Engineer: What surface of the target does this nanobody cover?

Analyst: A mostly helical face of a stress-response A/B barrel domain-containing protein from Porphyromonas, along with neighboring loops and part of a strand. All the structures and binding outcomes here are model predictions rather than measurements.

Engineer: The target sequence is MIRHIVMFKLKEELSERDLTDIISRAKTELEALVPKIDVLRDLKVYTNVNPKEEYHFSLIADLDKFEDVEVYALHPDHMAIVTGLIKPNLAKRACVDIVV

The starting nanobody, numbered sequentially and not by an antibody scheme, is QVQLVETGGGLVQPGGSLRLSCTASGFDISLYIMTWYRQAPGKQRELVAVISRSGSIKNYTDSVRGRFTISRDNTKNMVYLQMNSLKPEDTAVYYCNVLEEDSWGQGTQVTVSS

Structure prediction before any mutation:
Amino acid sequence: MIRHIVMFKLKEELSERDLTDIISRAKTELEALVPKIDVLRDLKVYTNVNPKEEYHFSLIADLDKFEDVEVYALHPDHMAIVTGLIKPNLAKRACVDIVV
Amino acid sequence: QVQLVETGGGLVQPGGSLRLSCTASGFDISLYIMTWYRQAPGKQRELVAVISRSGSIKNYTDSVRGRFTISRDNTKNMVYLQMNSLKPEDTAVYYCNVLEEDSWGQGTQVTVSS
Repeated sequence: MIRHIVMFKLKEELSERDLTDIISRAKTELEALVPKIDVLRDLKVYTNVNPKEEYHFSLIADLDKFEDVEVYALHPDHMAIVTGLIKPNLAKRACVDIVV
Repeated sequence: QVQLVETGGGLVQPGGSLRLSCTASGFDISLYIMTWYRQAPGKQRELVAVISRSGSIKNYTDSVRGRFTISRDNTKNMVYLQMNSLKPEDTAVYYCNVLEEDSWGQGTQVTVSS
């Protein structure tokens, strides 16, 4: 099983209200992908509670195999969230894919 | 420095064809999922097409499906968009981009008009 872990830093010009709204929407929309995307076993979004770290929130997704990560990434419902919500507000992204 | 340069736009009649090219420099596109976006006057940029790292998986917005084909040549560090059966509503500035990045080139103008 592959665990796909992504950390997101949003743009510095965003207000605290905007940050909270974007993260709340990201959580709702991304977690709703699980029943829509066959290769996606689970997906959870977590807010970073450490105010000293630069990343604002994370995504943890579970898939059967590494090749499924691109199937998930290019899925139309995932692409809509990326292009409509994440990419316009994103400053920095980091990702690891681990075997669990 | 990472750069993406779009070329191949122009004026074409409805029903015509164009082939857009995206030349990447400063990074290896074989490591990235690549996209084409477009922006019509007064509209937000919209996704047109996406292609996996190897080129084995492609997807399109509904309005262009069956008419446009995204492709890539990783040895030349290039991405392409073949546009067939062009319609006036395809008129826009077209941009290539890395899926997870927010770094844009100048784009290439496509105008479909009689």

What does D102N do? The binder's D102, in CDR3, forms a salt bridge with the target's K11.

Analyst: The variant is predicted to bind about as tightly as the starting design, which remains the parent, meaning the best design so far. N102 only grazes the target's K11, K87 and L90, so the salt bridge seems to be worth little here.

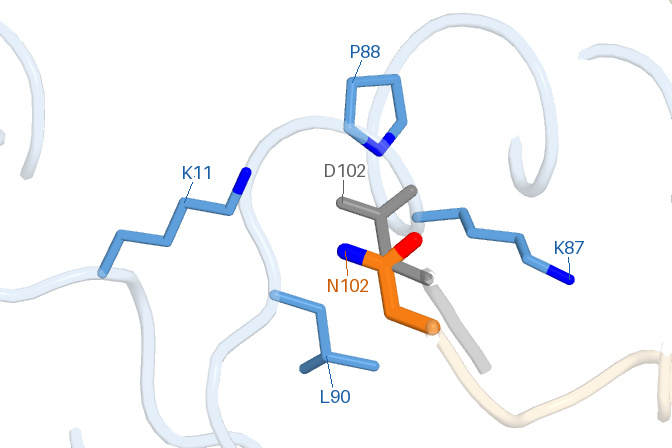
D102N near the target's K11, K87, P88 and L90, with the old side chain gray, the new one orange and target residues blue. Only one of the repeated predictions is pictured each time, with dashes for its possible hydrogen bonds; the text counts only contacts that most of the models share.

Engineer: And L31F? L31 sits in CDR1 with no lasting target contact.

Analyst: Predicted binding is essentially unchanged, and the parent stays. F31 makes no lasting contact either, which probably explains the indifference.

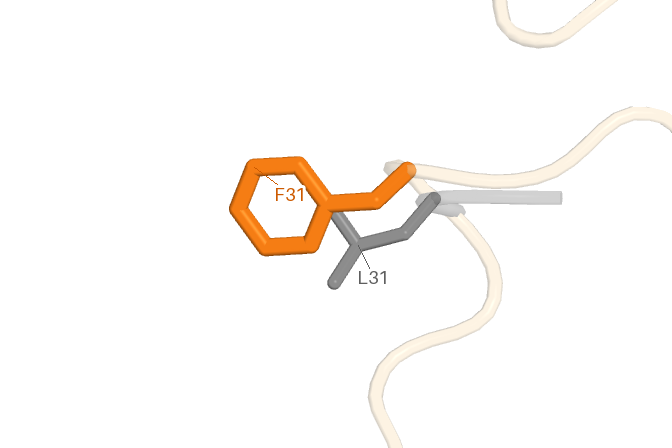
L31F, with no target residue close enough to draw.

Engineer: How about S52E with E100D? S52 in CDR2 brushes the target's E70 and L74, and E100 in CDR3 rests against its R93.

Analyst: That pair is predicted to bind much more weakly, and no reliable bound arrangement emerges. A glutamate near the target's E70 might be repelled, or the shorter aspartate might reach R93 poorly, but the two effects can't be separated.

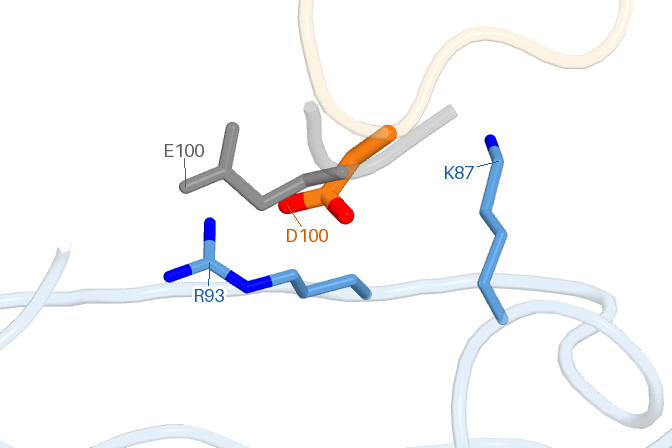
E100D with the target's K87 and R93.

Engineer: Suppose L31F comes with E100Y, again replacing the glutamate beside the target's R93.

Analyst: This variant is predicted to bind much more tightly and becomes the parent. Y100 lies against both V82 and R93 of the target, while F31 still has no steady contact. The binder's L99 also gains V82, I57 gains E70, and Y37 hydrogen-bonds to T83. Since L31F alone changed little, the tyrosine is the likely cause: its broad ring can cover a hydrophobic valine and an arginine side chain at once.

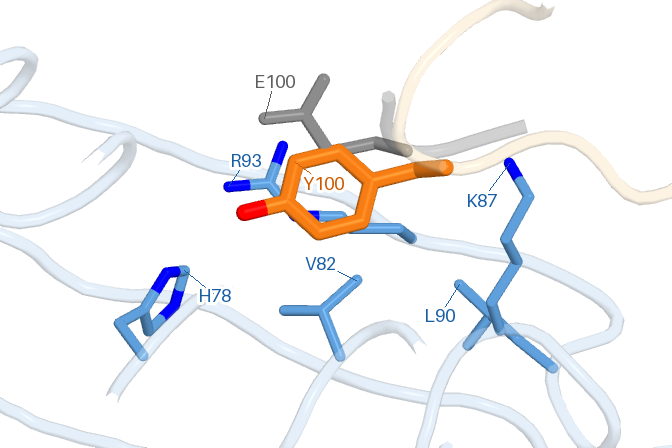
E100Y among the target's H78, V82, K87, L90 and R93.

Engineer: What about L99R with Y100R? L99 touches the target's M79 and V82 and makes a backbone hydrogen bond to K87; Y100 covers V82 and R93.

Analyst: Much weaker binding is predicted, with no dependable placement on the target. The mutations probably trade hydrophobic packing for positive charge in a region that already has the target's K87 and R93.

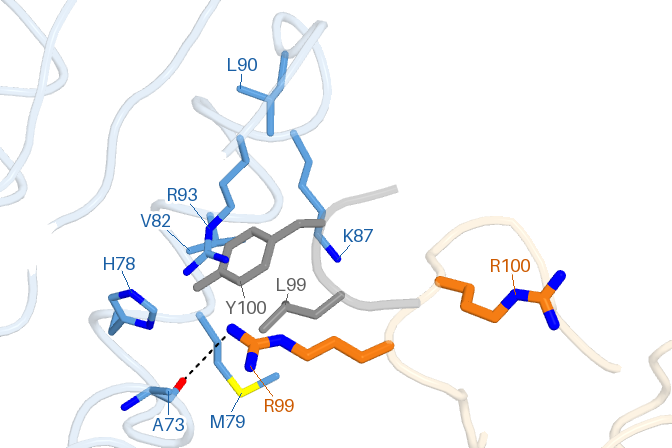
L99R and Y100R near the target's M79, V82, K87 and R93.

Engineer: Take T35V with V50L. T35 in CDR1 just reaches the target's M79, and V50 in CDR2 sits against L74 and M79.

Analyst: The variant is predicted to bind far more weakly. V35 has no steady contact, and L50 keeps the valine's partners. In the framework, however, Y37 loses the target's T83 and L47 loses M79. The bulkier leucine may push those surfaces apart, though losing the threonine hydroxyl could also matter.

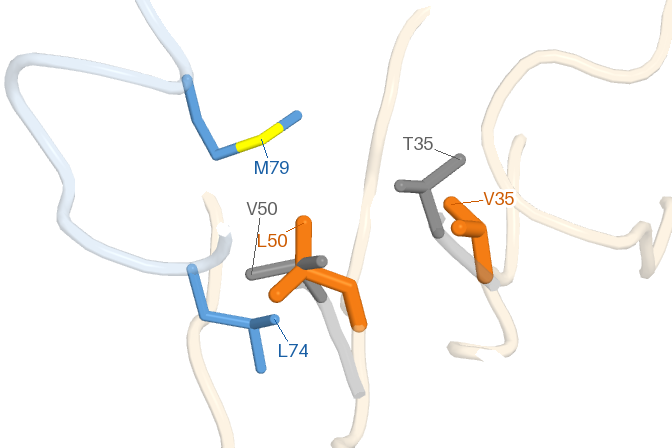
V50L and T35V beside the target's L74 and M79.

Engineer: And I57V with E101G? I57 in CDR2 spans the target's E70, V71 and L74, while E101 in CDR3 hydrogen-bonds to K87 through its backbone.

Analyst: Together they are predicted to bind more weakly. V57 reaches only L74. G101 keeps the backbone bond, and L47 gains T83, but the hydrogen bonds from Y37 to T83 and N97 to K87 disappear, as does L99's contact with V82. A shorter side chain and a more flexible loop could both contribute.

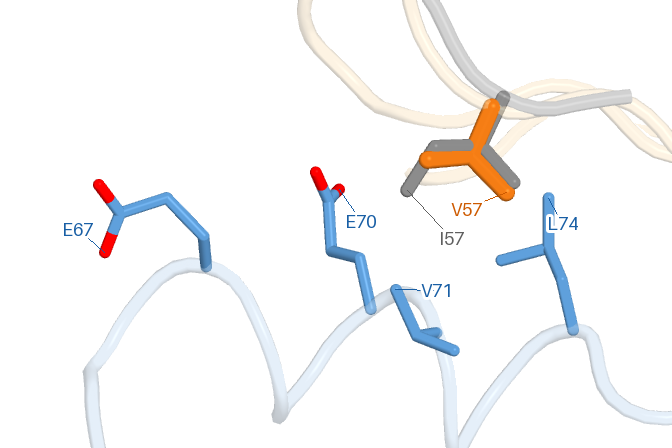
I57V with the target's E67, E70, V71 and L74.

Engineer: What if E101G accompanies L99F, replacing the leucine against the target's M79 and V82?

Analyst: Predicted binding is much weaker. F99 keeps the leucine's contacts and G101 its backbone bond, but N97 and V98 lose their hydrogen bonds to the target's K87, and Y37 switches its bond from T83 to K87. The ring, the glycine or both may disturb how CDR3 lies.

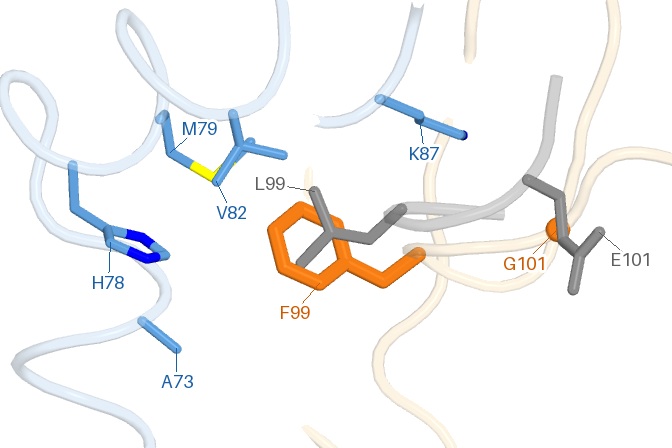
L99F and E101G near the target's M79, V82 and K87.

Engineer: Consider R53T with Y100H. R53 in CDR2 holds the target's E70 by a salt bridge and a backbone hydrogen bond; Y100 lies on V82 and R93.

Analyst: This one is predicted to bind more weakly. T53 hydrogen-bonds to E70, and H100 to R93, but the salt bridge is gone. Neither position 99 nor 100 touches V82 now, and N59 loses P76. The new polar contacts apparently don't repay the lost charge pairing and packing.

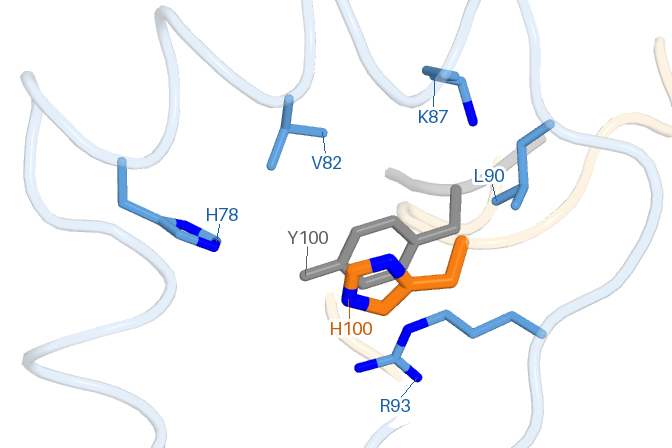
Y100H near the target's V82, K87 and R93.

Engineer: How does D102N fare in the parent carrying F31 and Y100? D102 still pairs with the target's K11.

Analyst: Here it is predicted to bind more tightly, and it becomes the parent. N102 hydrogen-bonds to the target's backbone at K87 and L90. Y37 gains packing on K87 but loses its bond to T83, which L47 now touches. Unlike aspartate, the amide can donate hydrogen bonds to backbone carbonyls. The same mutation was neutral earlier, so Y100 may position the loop to allow this.

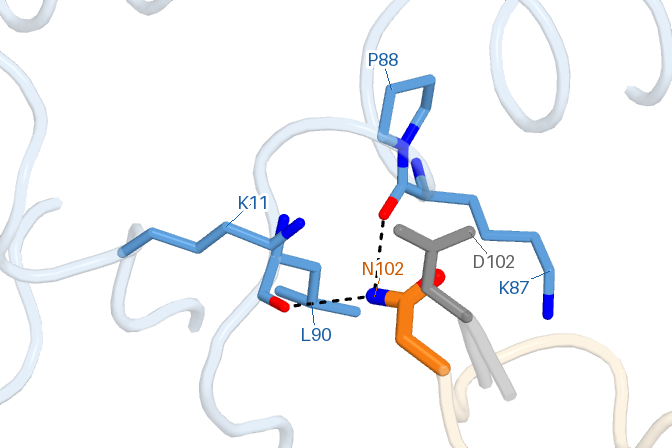
D102N with the target's K11, K87, P88 and L90.

Engineer: What of Y32H with L99I? Y32 in CDR1 has no steady contact, and L99 meets the target's M79, V82 and K87.

Analyst: Tighter binding is predicted, so both mutations pass into the parent. H32 stays clear of the target, and I99 keeps M79 and the backbone bond to K87 but drops V82. N102 gains P88 and Y37 regains its bond to T83, while L47 loses T83, Y100 loses L90 and N97 loses its bond to K87. These mixed changes don't clearly explain the gain, and neither mutation can claim it alone.

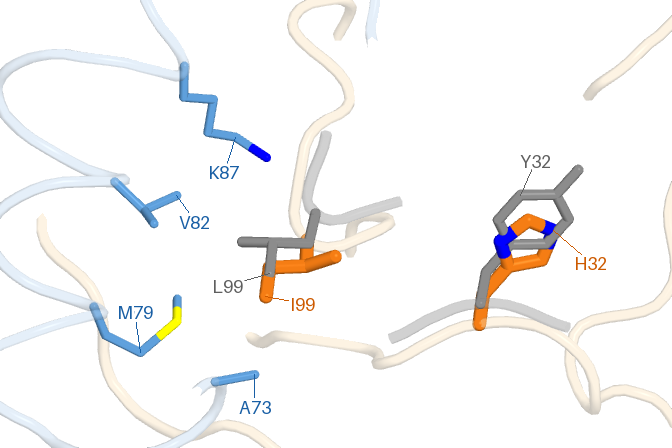
L99I and Y32H, with the target's A73, M79, V82 and K87.

Engineer: And I51L with S52H, both in CDR2? I51 skims the target's L74, and S52 now sits against it.

Analyst: The pair is predicted to bind much more weakly, without a convincing docked position. Histidine may be too large for the serine's space, although I51L could also reshape the loop.

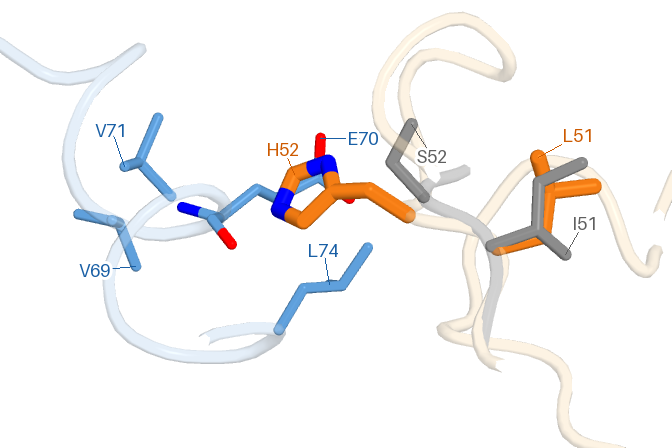
S52H and I51L laid onto the parent's pose, near the target's V69, E70, V71 and L74.

Engineer: How about I33L with R53F? I33 in CDR1 touches the target's L74, and R53 pairs with E70.

Analyst: Far weaker binding is predicted. L33 touches E70 and L74, and F53 keeps the packing and backbone bond at E70, but cannot form a salt bridge. N102 loses P88, while it and Y100 gain L90. The missing charge is a plausible cost, though I33L may share the blame.

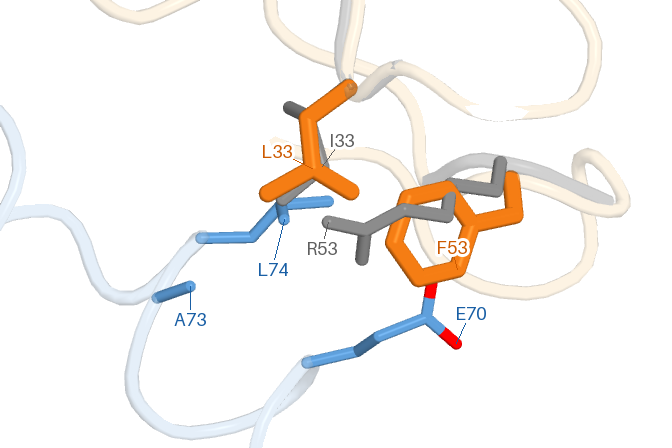
I33L and R53F beside the target's E70, A73 and L74.

Engineer: Suppose I57L comes with Y100E. I57 covers the target's E70, V71 and L74, and Y100 covers V82 and R93.

Analyst: That variant is predicted to bind more weakly. L57 loses L74, and E100 forms a salt bridge with R93 but loses V82. As the earlier E100Y result suggests, covering this patch seems to matter more than matching its charge.

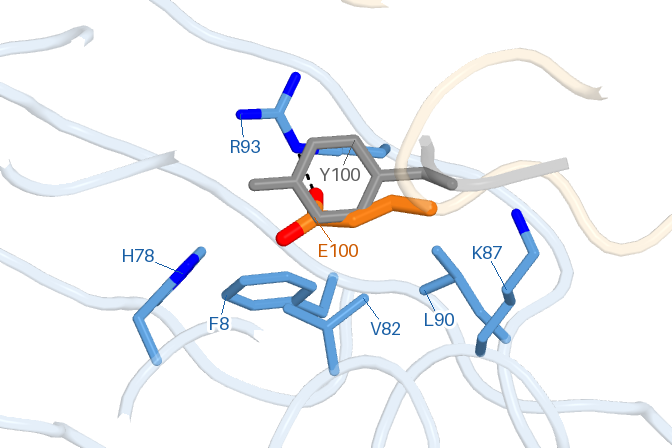
Y100E near the target's V82, L90 and R93.

Engineer: What does N97D do by itself? N97 in CDR3 now only brushes the target's K87.

Analyst: It too is predicted to bind more weakly. D97 forms a salt bridge with K87, while N102 loses P88. The lysine is already engaged by the CDR3 backbone, so a new charge may disturb that arrangement or cost more in lost hydration than it returns.

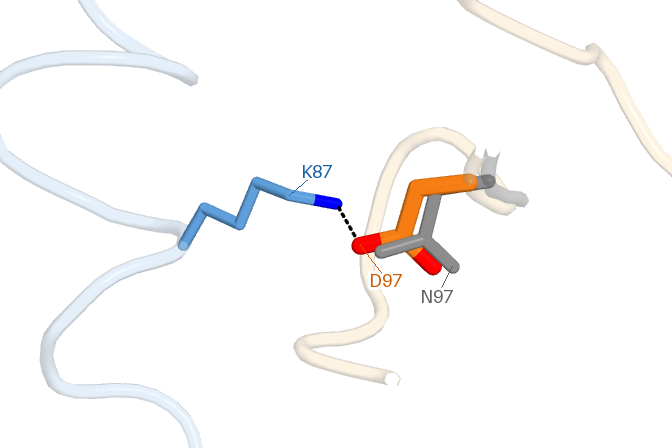
N97D beside the target's K87.

Engineer: And R53K with N97E, changing the partner of the target's E70 and the asparagine beside its K87?

Analyst: The prediction is weaker binding. K53 still touches E70 but forms no salt bridge. E97 pairs with K87, yet N102 and W104 lose their packing on that lysine, N102 loses P88, and the binder's positive R45 ends up near K87. Either mutation could be costly.

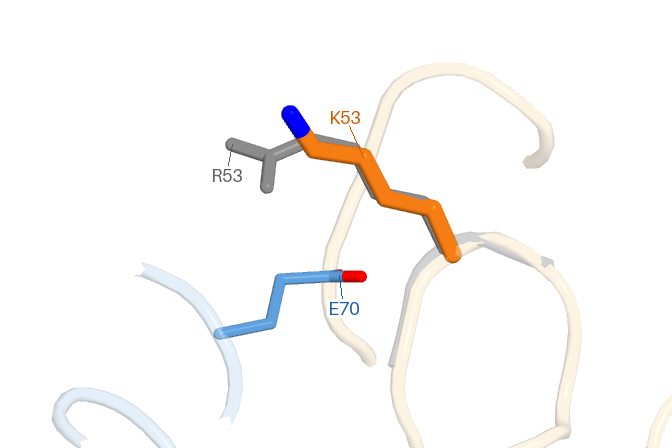
R53K beside the target's E70.

Engineer: What about S52R alone, replacing the serine against the target's L74?

Analyst: It is predicted to bind much more weakly, and no trustworthy complex emerges. Glutamate, histidine and arginine all appear in such variants, which suggests limited room here whatever the charge. Only the arginine is isolated, though.

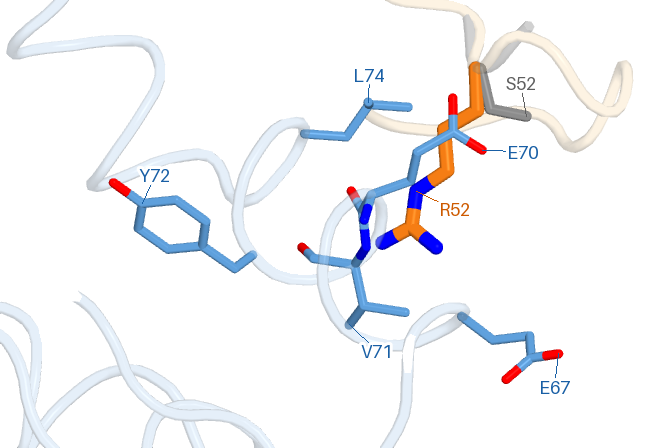
S52R laid onto the parent's pose, near the target's E70, V71 and L74.

Engineer: Take N59S with I99Y. N59 in CDR2 hydrogen-bonds to the target's L74 backbone and touches P76; I99 meets M79 and bonds to K87.

Analyst: This pair is predicted to bind more weakly. S59 trades both contacts for M79. Y99 keeps the isoleucine's contacts, adds packing on A73 and V82, and hydrogen-bonds to H78 and the A73 backbone. Elsewhere, L47 and N97 regain contacts, while Y37's bond to T83 and N102's contact with P88 go. The ring's additions may not offset crowding or the loss of N59.

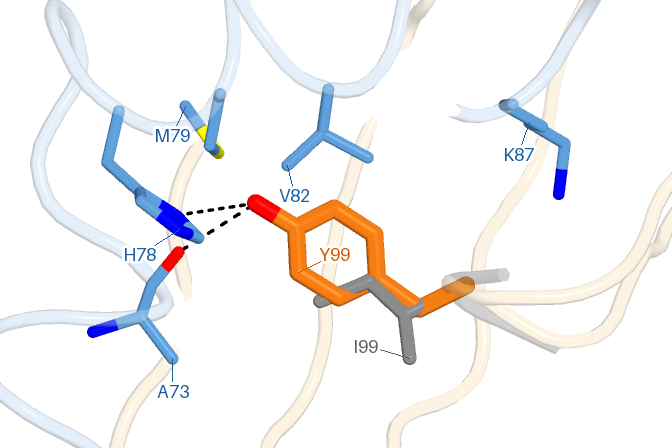
I99Y among the target's A73, H78, M79, V82 and K87.

Engineer: Which design is best overall?

Analyst: The one carrying L31F, Y32H, L99I, E100Y and D102N. It is predicted to bind much more tightly than the starting design, with a confidently modelled interface.

Its sequence is QVQLVETGGGLVQPGGSLRLSCTASGFDISFHIMTWYRQAPGKQRELVAVISRSGSIKNYTDSVRGRFTISRDNTKNMVYLQMNSLKPEDTAVYYCNVIYENSWGQGTQVTVSS

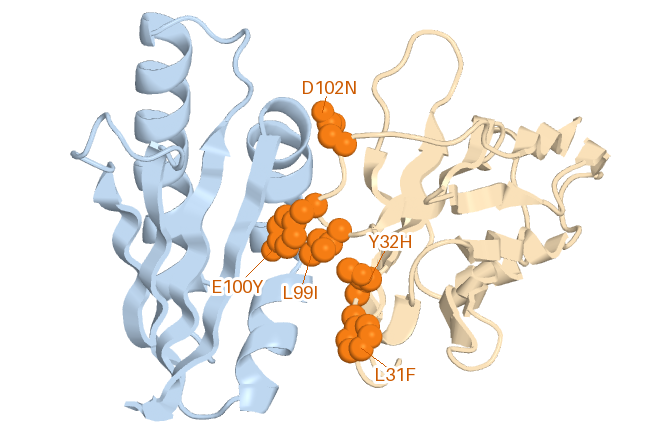
The whole final complex, target pale blue and binder pale orange, with side chains that differ from the start as orange spheres.

Engineer: So what does this target want from a binder?

Analyst: The predictions favor aliphatic side chains over the target's L74 and M79, supplied by I33, L47, V50, I57 and I99, and a tyrosine at binder position 100 across V82 and R93. They favor R53 pairing with the target's E70, a small residue at 52, and N59 bonding to the L74 backbone. Around the target's K87, they favor backbone hydrogen bonds from binder positions 98, 99 and 101, a neutral amide at 102, and packing from Y37 and W104.

They disfavor bulk at 52 and acids at 97, even when a salt bridge forms. With less certainty, because these came in pairs, they also disfavor rings or arginine at 99, charge at 100, glycine at 101 and replacing R53.